Interviewer: A tryptophan sits on a loop beside this site's strands. What protein is it part of?

Designer: An SRPBCC family protein from Arthrobacter, or possibly one domain of it. All structures and outcomes here are computed, not measured by experiment.

Interviewer: The target sequence is: MPWFRSKRNGPSGVPSLFTVRNSRVVPAEPHAVWNLIRPAEKARLLNSDIVQTFSAPAQPEVGGAIECFLAVVDGEEQFSAIVVLEEIENRLAVVRNWGSHDPLSRQEYHLAPSGEGTELTLISFFSHGPDAPVSLEKHQAGHHAWNEEYLTAVERYFTGV

The starting design, a 63-residue minibinder, is: MKLLSDEELKKIAEEDPEAFSLIIQELIEELLNGPLSEEEYIKYEKNAIIAIYIKMKLEYKKK

Folding the sequences together gives this model.
């Protein structure tokens, strides 16, 4: 993927961009997968810790340009928001996780027909530099784990297991 | 285009929820349709998301 770059003696203060990719074929057609993953209100179906969602504009069936999520985990409130950067219905969503200090970070959701189902591919983009609090490998593993949990949740929704 | 501080947003949200909802709606309209510079977009975006967070917390606490 052209998004991933390794810096060799690059300009001072410019972190390198890295990617991780996870894929799974789920037993639902692209439109059904899209309607599960795009609207903020459906996030509760994938993560039961989510207690409230918000879409701007308010579009509960199709999703908004800004979507927010409030979760409660062990009594602690966790807030997150996404800003939709690009969207092609049933094919592609590109979002930026709001509140990140990383202006180059984003998440891509790619849907492609695969037989009777959908190949759902998550591509995470993130910056990593020498001053990061964890190693690159640990940073990558965190993204891989999050993506795998998400894909498992989508798969379970459609298979009932 | 007036941007409110976190403290001002919280105060209005508690004291005048209808005005607060209009502020959120105005911020969203500017983000979607306004002629904003890149720098202005970032500031409006931050203001809008913080306002939405305050609204969601207050609505959750009412339960």

How do they meet?

Designer: Binder helix 3 runs across the target's strands, from that tryptophan, W98, past F79 and F54 to L70. Helix 2 reaches the target's P57 loop. Mutations always name binder residues, and the partners they touch are the target's.

Interviewer: Judge the first candidate, I24->Y + I50->L + M56->L. Does predicted binding drop?

Designer: Yes, sharply, and no reliable pose emerges. I24 and I50 only graze the target, whereas M56 nestles among Q52, T53, F54, C68, F69 and L70. Branched leucine may fit there poorly, but the mutations come together.

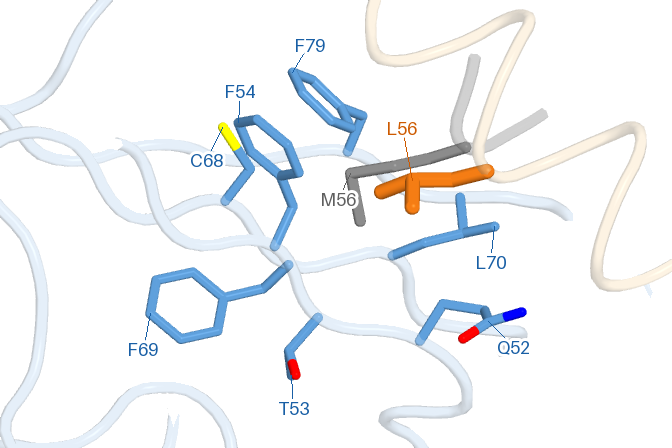
M56->L among target Q52, F54, C68 and L70, with the old side chain gray, the new orange and target residues blue. The close-ups each come from a single predicted structure, whose polar contacts are dashed; the text counts only contacts that most of the models share.

Interviewer: Would swapping the starting design for I50->L alone improve predicted binding?

Designer: No, it's a lateral move. Isoleucine brushes W98 and leucine makes no lasting contact. That points to the other mutations for the previous collapse.

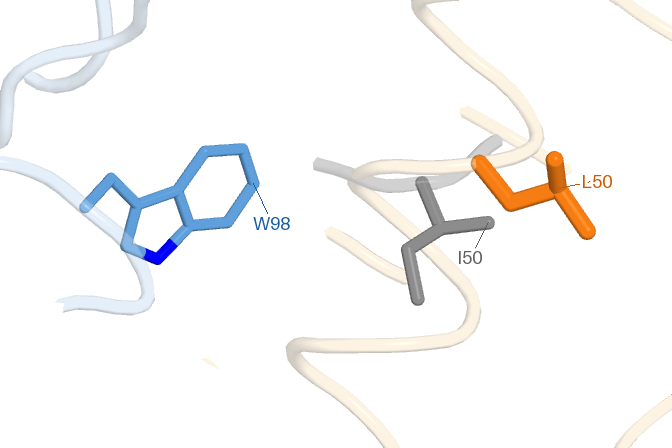
I50->L near target W98.

Interviewer: Is I49->Q predicted to improve on the starting design?

Designer: No, it's a step backward. Isoleucine on helix 3 rests against F79, A81 and W98, while glutamine loses A81. A polar amide probably suits this greasy patch poorly.

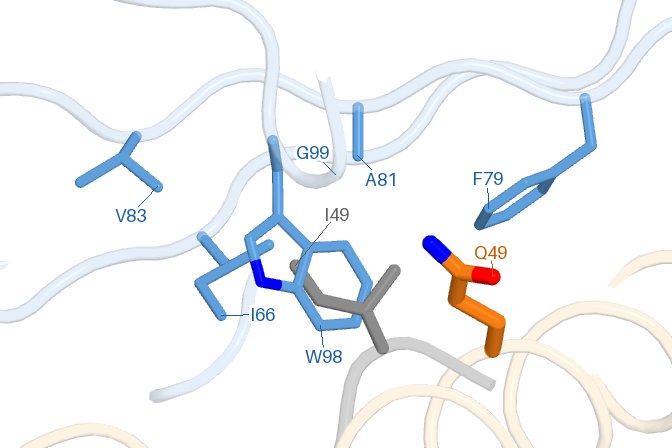
I49->Q beside target F79, A81 and W98.

Interviewer: Consider I28->A + L31->V. Does modelled binding fall?

Designer: No, it climbs. On helix 2, alanine keeps A56 but gives up F54, and valine settles against I66, which leucine only skims. Binder I24 picks up F54, and binder L32 gains G64 and A65. Smaller side chains may let the helix sit closer. Both mutations carry forward.

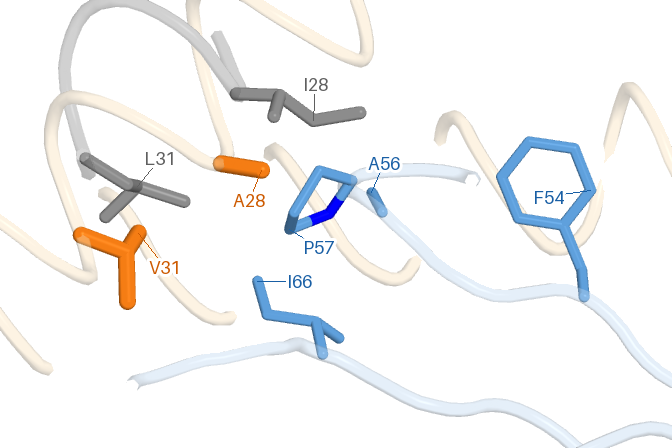
I28->A + L31->V facing target F54, A56 and I66.

Interviewer: Would adding V31->Y + I52->M improve predicted binding?

Designer: No, it's a setback. Tyrosine adds V83 to I66, and methionine adds S55 and A56, but binder M56 loses its backbone hydrogen bond to Q52. The extra bulk may shift the helices.

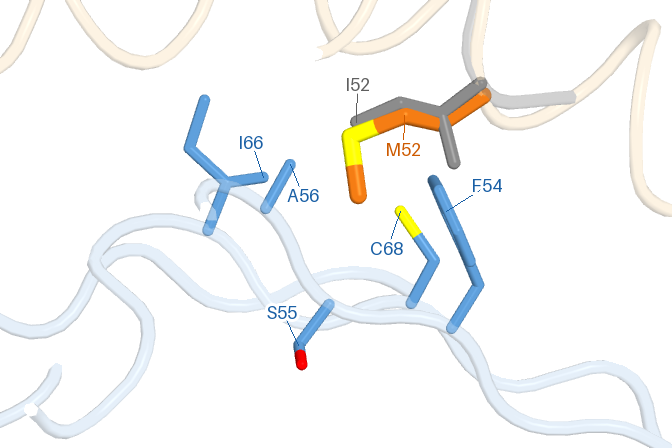
I52->M against target F54, A56, I66 and C68.

Interviewer: Is L32->I + K46->R expected to beat the best design so far?

Designer: No, they're roughly equal. Isoleucine trades G64 for P57, and arginine leans on W98 as lysine does. Both preserve the original chemistry, and neither is kept.

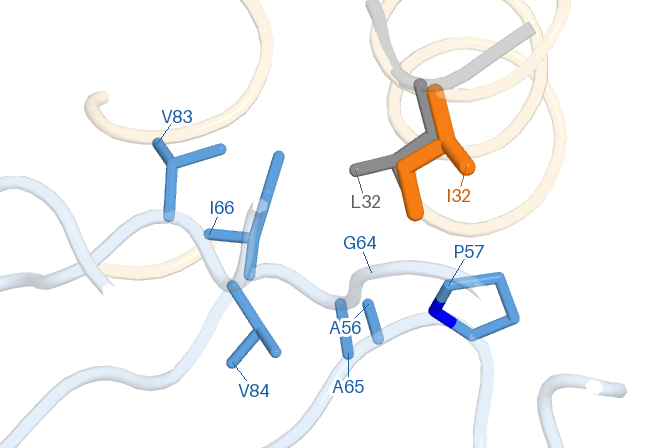
L32->I near target P57, G64 and A65.

Interviewer: Take L32->F + E45->D. Does predicted binding drop?

Designer: Yes, steeply. Phenylalanine spreads onto P57, I66 and V83. Aspartate keeps glutamate's salt bridge with R96 but loses V83 and W98, and binder M56's hydrogen bond goes too. The shorter acid is a plausible, unproven cause.

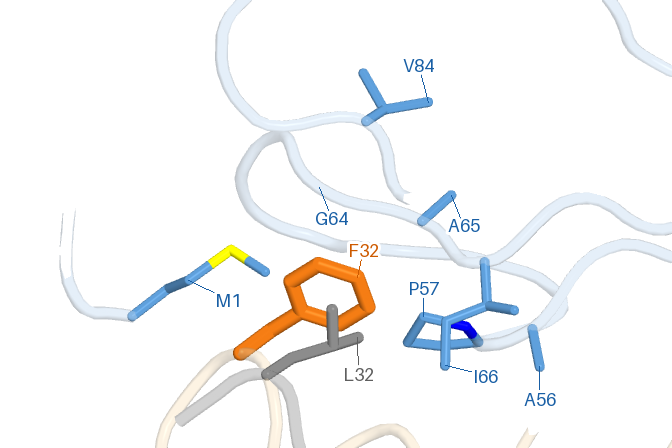
L32->F beside target P57, G64, A65 and I66.

Interviewer: Would switching to I52->P + Y60->W help in the model?

Designer: No, it's a major setback, with no trustworthy placement. I52 normally covers F54, I66 and C68, and Y60 meets V51 and L70. Proline likely disrupts helix 3, obscuring tryptophan's effect.

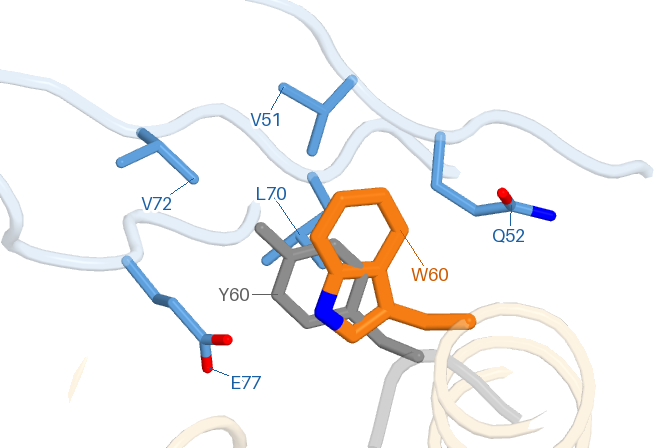
Y60->W near target V51, L70 and V72.

Interviewer: Is L32->Y + E45->V + I52->V a predicted improvement?

Designer: No, a long step backward. Tyrosine hydrogen-bonds to the backbone of V62 and G63 but leaves A65. Valine 45 forfeits R96 and V83, and valine 52 loses I66. Those losses presumably outweigh the new bonds.

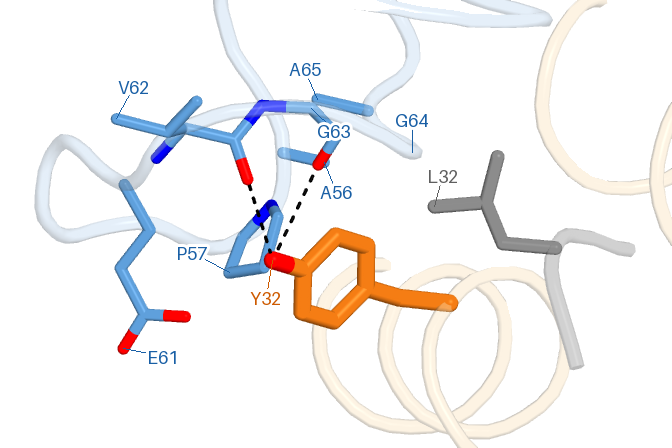
L32->Y beside target V62, G63 and G64.

Interviewer: Judge A48->S + K55->A. Does computed binding weaken?

Designer: Yes, greatly, and the docking becomes uncertain. A48 sits at the edge of I66, while K55 lies against F54. Alanine may uncover that ring, or serine may destabilize helix 3.

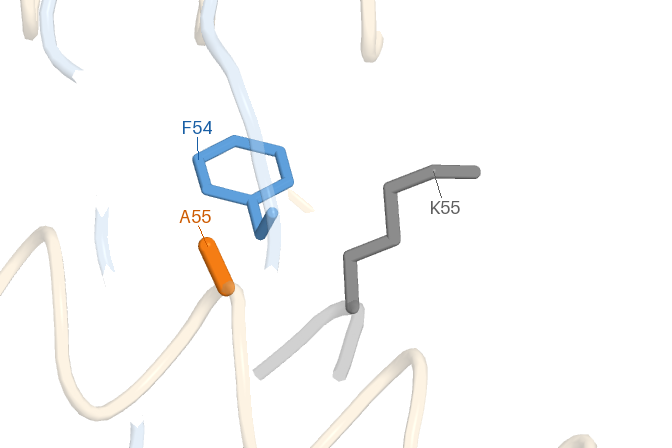
K55->A next to target F54.

Interviewer: Would adopting M56->R improve predicted binding?

Designer: No, it's a severe setback, leaving no convincing pose. Methionine fits against F54, C68 and F69, with a backbone hydrogen bond to Q52. This largely nonpolar hollow probably cannot accommodate arginine's size and charge.

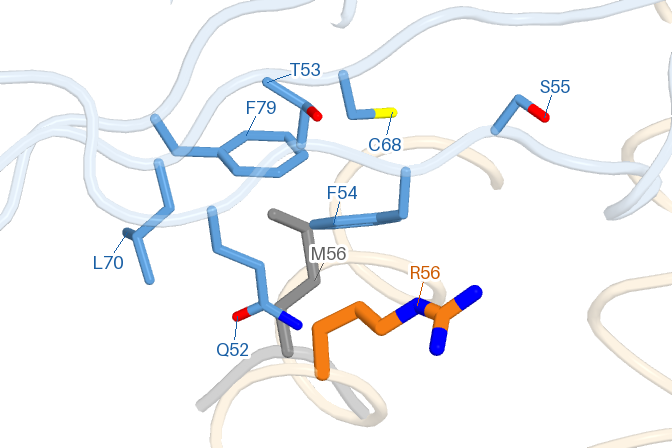
M56->R among target Q52, F54, C68 and L70.

Interviewer: Does V31->M + M56->Q + E59->A come out ahead in the predictions?

Designer: No, far behind, again without a dependable pose. V31's contact with I66 and E59's hydrogen bond to Q52 are both at stake. Glutamine's polarity may be unwelcome in methionine's hollow, though that isn't isolated.

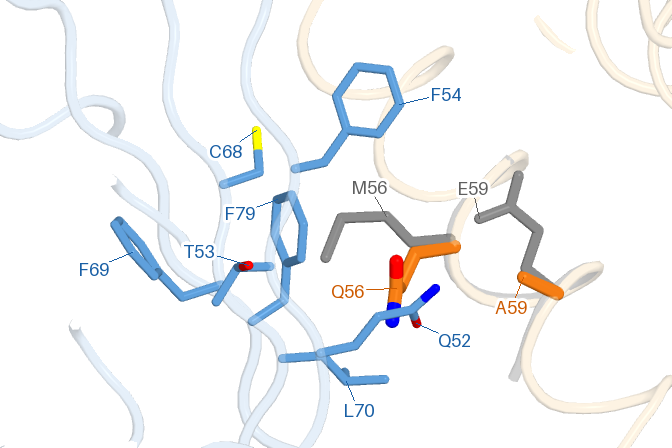
M56->Q + E59->A near target Q52, F54 and C68, laid onto the earlier design's pose.

Interviewer: With E45->P, does predicted binding decline?

Designer: Yes, drastically, and the model finds no firm arrangement. Glutamate pairs with R96 while touching V83 and W98. Proline removes the charge and may also distort helix 3.

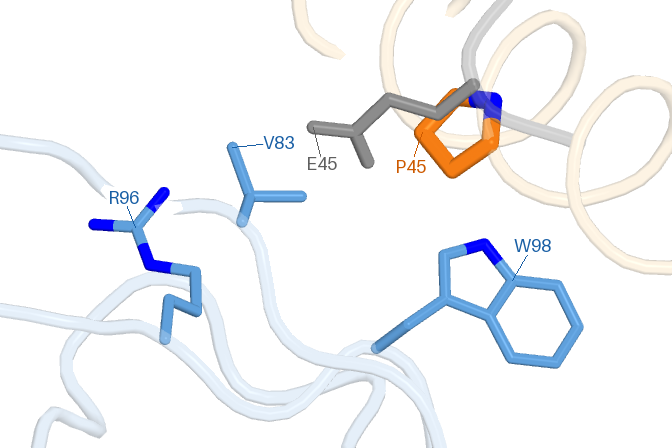
E45->P facing target V83, R96 and W98.

Interviewer: Would moving to Q25->E + L32->F + I42->L strengthen modelled binding?

Designer: Yes, it's an improvement, and all three carry forward. Unlike glutamine, glutamate 25 holds onto P57 and A58, hydrogen-bonding to A58's backbone. Phenylalanine extends leucine's coverage to P57, I66 and V83, although binder V31 and I52 lose I66. Position 42 has no consistent partner either way. Credit can't be divided, but phenylalanine's presence here casts more suspicion on E45->D earlier.

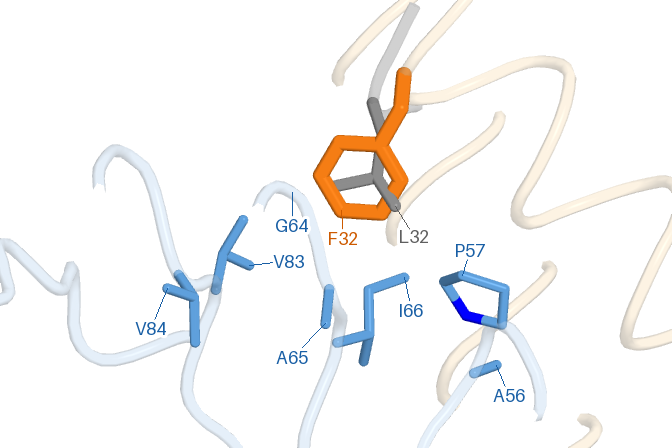
L32->F against target P57, G64, A65, I66 and V83.

Interviewer: Is D6->E predicted to improve on the best design so far?

Designer: No, it's about level, and isn't kept. Neither acid, out on helix 1, engages the target.

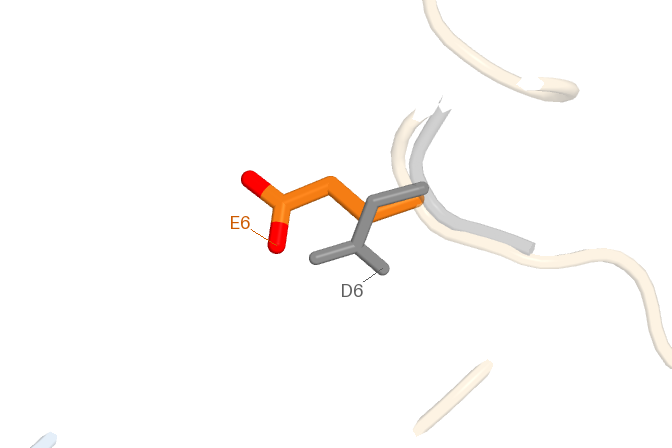
D6->E, with no target residue close enough to draw.

Interviewer: Consider E45->N + E59->T. Does expected binding drop?

Designer: Yes, heavily. Asparagine hydrogen-bonds to W98 but loses V83 and the R96 salt bridge. Threonine gives up the hydrogen bond to Q52, as does binder M56. Helix 3 seems loosened at both ends.

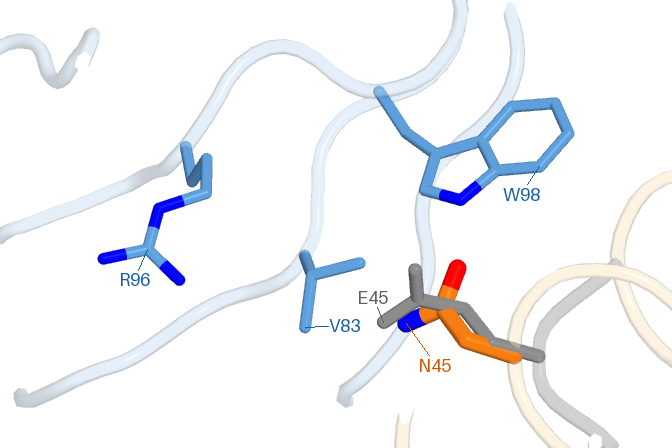
E45->N near target V83, R96 and W98.

Interviewer: Would taking Y41->R improve predicted binding?

Designer: Yes, it's a gain, and it carries forward. Yet tyrosine's hydrogen bond to R96 disappears, arginine on helix 3 finds no regular partner, and binder E59 lets go of Q52. The contacts don't explain this result.

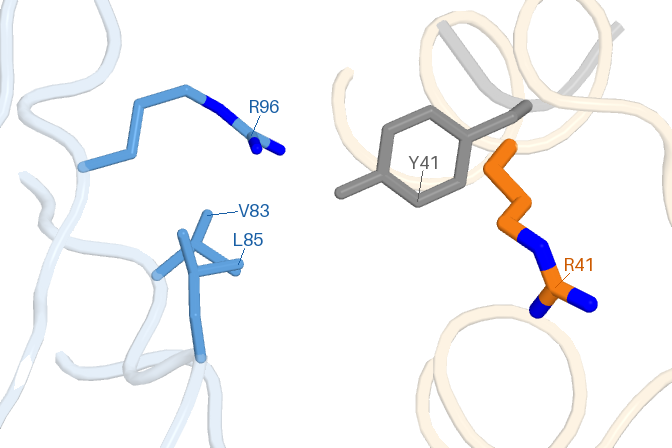
Y41->R near target V83, L85 and R96.

Interviewer: Is F32->I + A48->G computed to be better?

Designer: No, much worse, with the pose in doubt. Isoleucine lacks the ring spanning P57 to V83, and glycine may weaken helix 3 beside I66. Isoleucine was tolerated in an earlier pairing, so it may not be the cause.

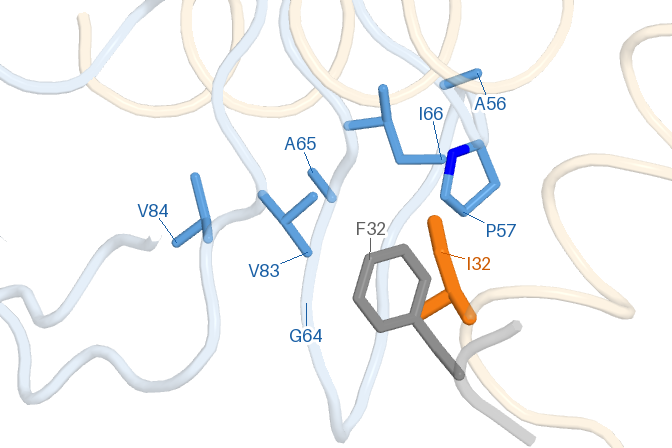
F32->I near target P57, I66 and V83, laid onto the earlier design's pose.

Interviewer: Judge A48->I + K55->M + K57->Y. Does predicted binding fall?

Designer: Yes, a long way. Isoleucine presses on I66 and methionine keeps F54. Tyrosine loses the E77 salt bridge, though binder K61 forms one. Helix 2 sheds contacts with F54, P57 and A58, perhaps pushed away by bulk at position 48.

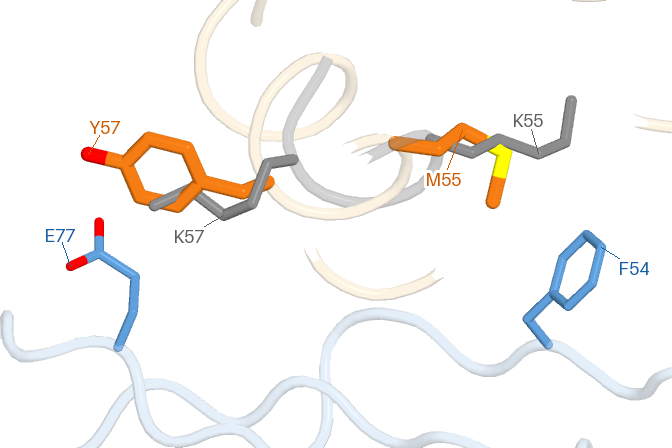
K57->Y + K55->M beside target E77 and F54.

Interviewer: Which design is best overall?

Designer: The one combining Q25->E + I28->A + L31->V + L32->F + Y41->R + I42->L. It is predicted to bind far better than the start, with a confidently modelled interface.

Its sequence is: MKLLSDEELKKIAEEDPEAFSLIIEELAEEVFNGPLSEEERLKYEKNAIIAIYIKMKLEYKKK

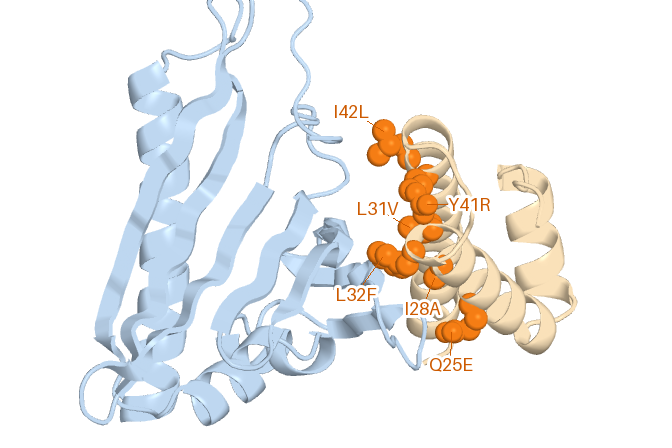
The final complex, target pale blue and binder pale orange, with side chains that differ from the start as orange spheres.

Interviewer: What does this target want from a binder?

Designer: The predictions favor a nonpolar stripe on helix 3: I49 against target F79, A81 and W98, I52 over F54, I66 and C68, and flexible M56 in the hollow beside F54. They also favor glutamate at 45, long enough to touch V83 and W98 while pairing with R96. Binder K55 on F54, K57 at E77 and Y60 on L70 stay throughout, though none is tested alone.

On helix 2, the favored combination has small residues at 28 and 31, with E25 and F32 engaging the target's P57 loop. Arginine at 41 is preferred for unclear reasons.

The predictions argue against polar or charged side chains at 49 and 56, proline in helix 3 and replacing E45. Alanine looks safest at 48, though it only changes alongside other positions. Extra contacts alone don't ensure better predicted binding, especially when existing ones are lost.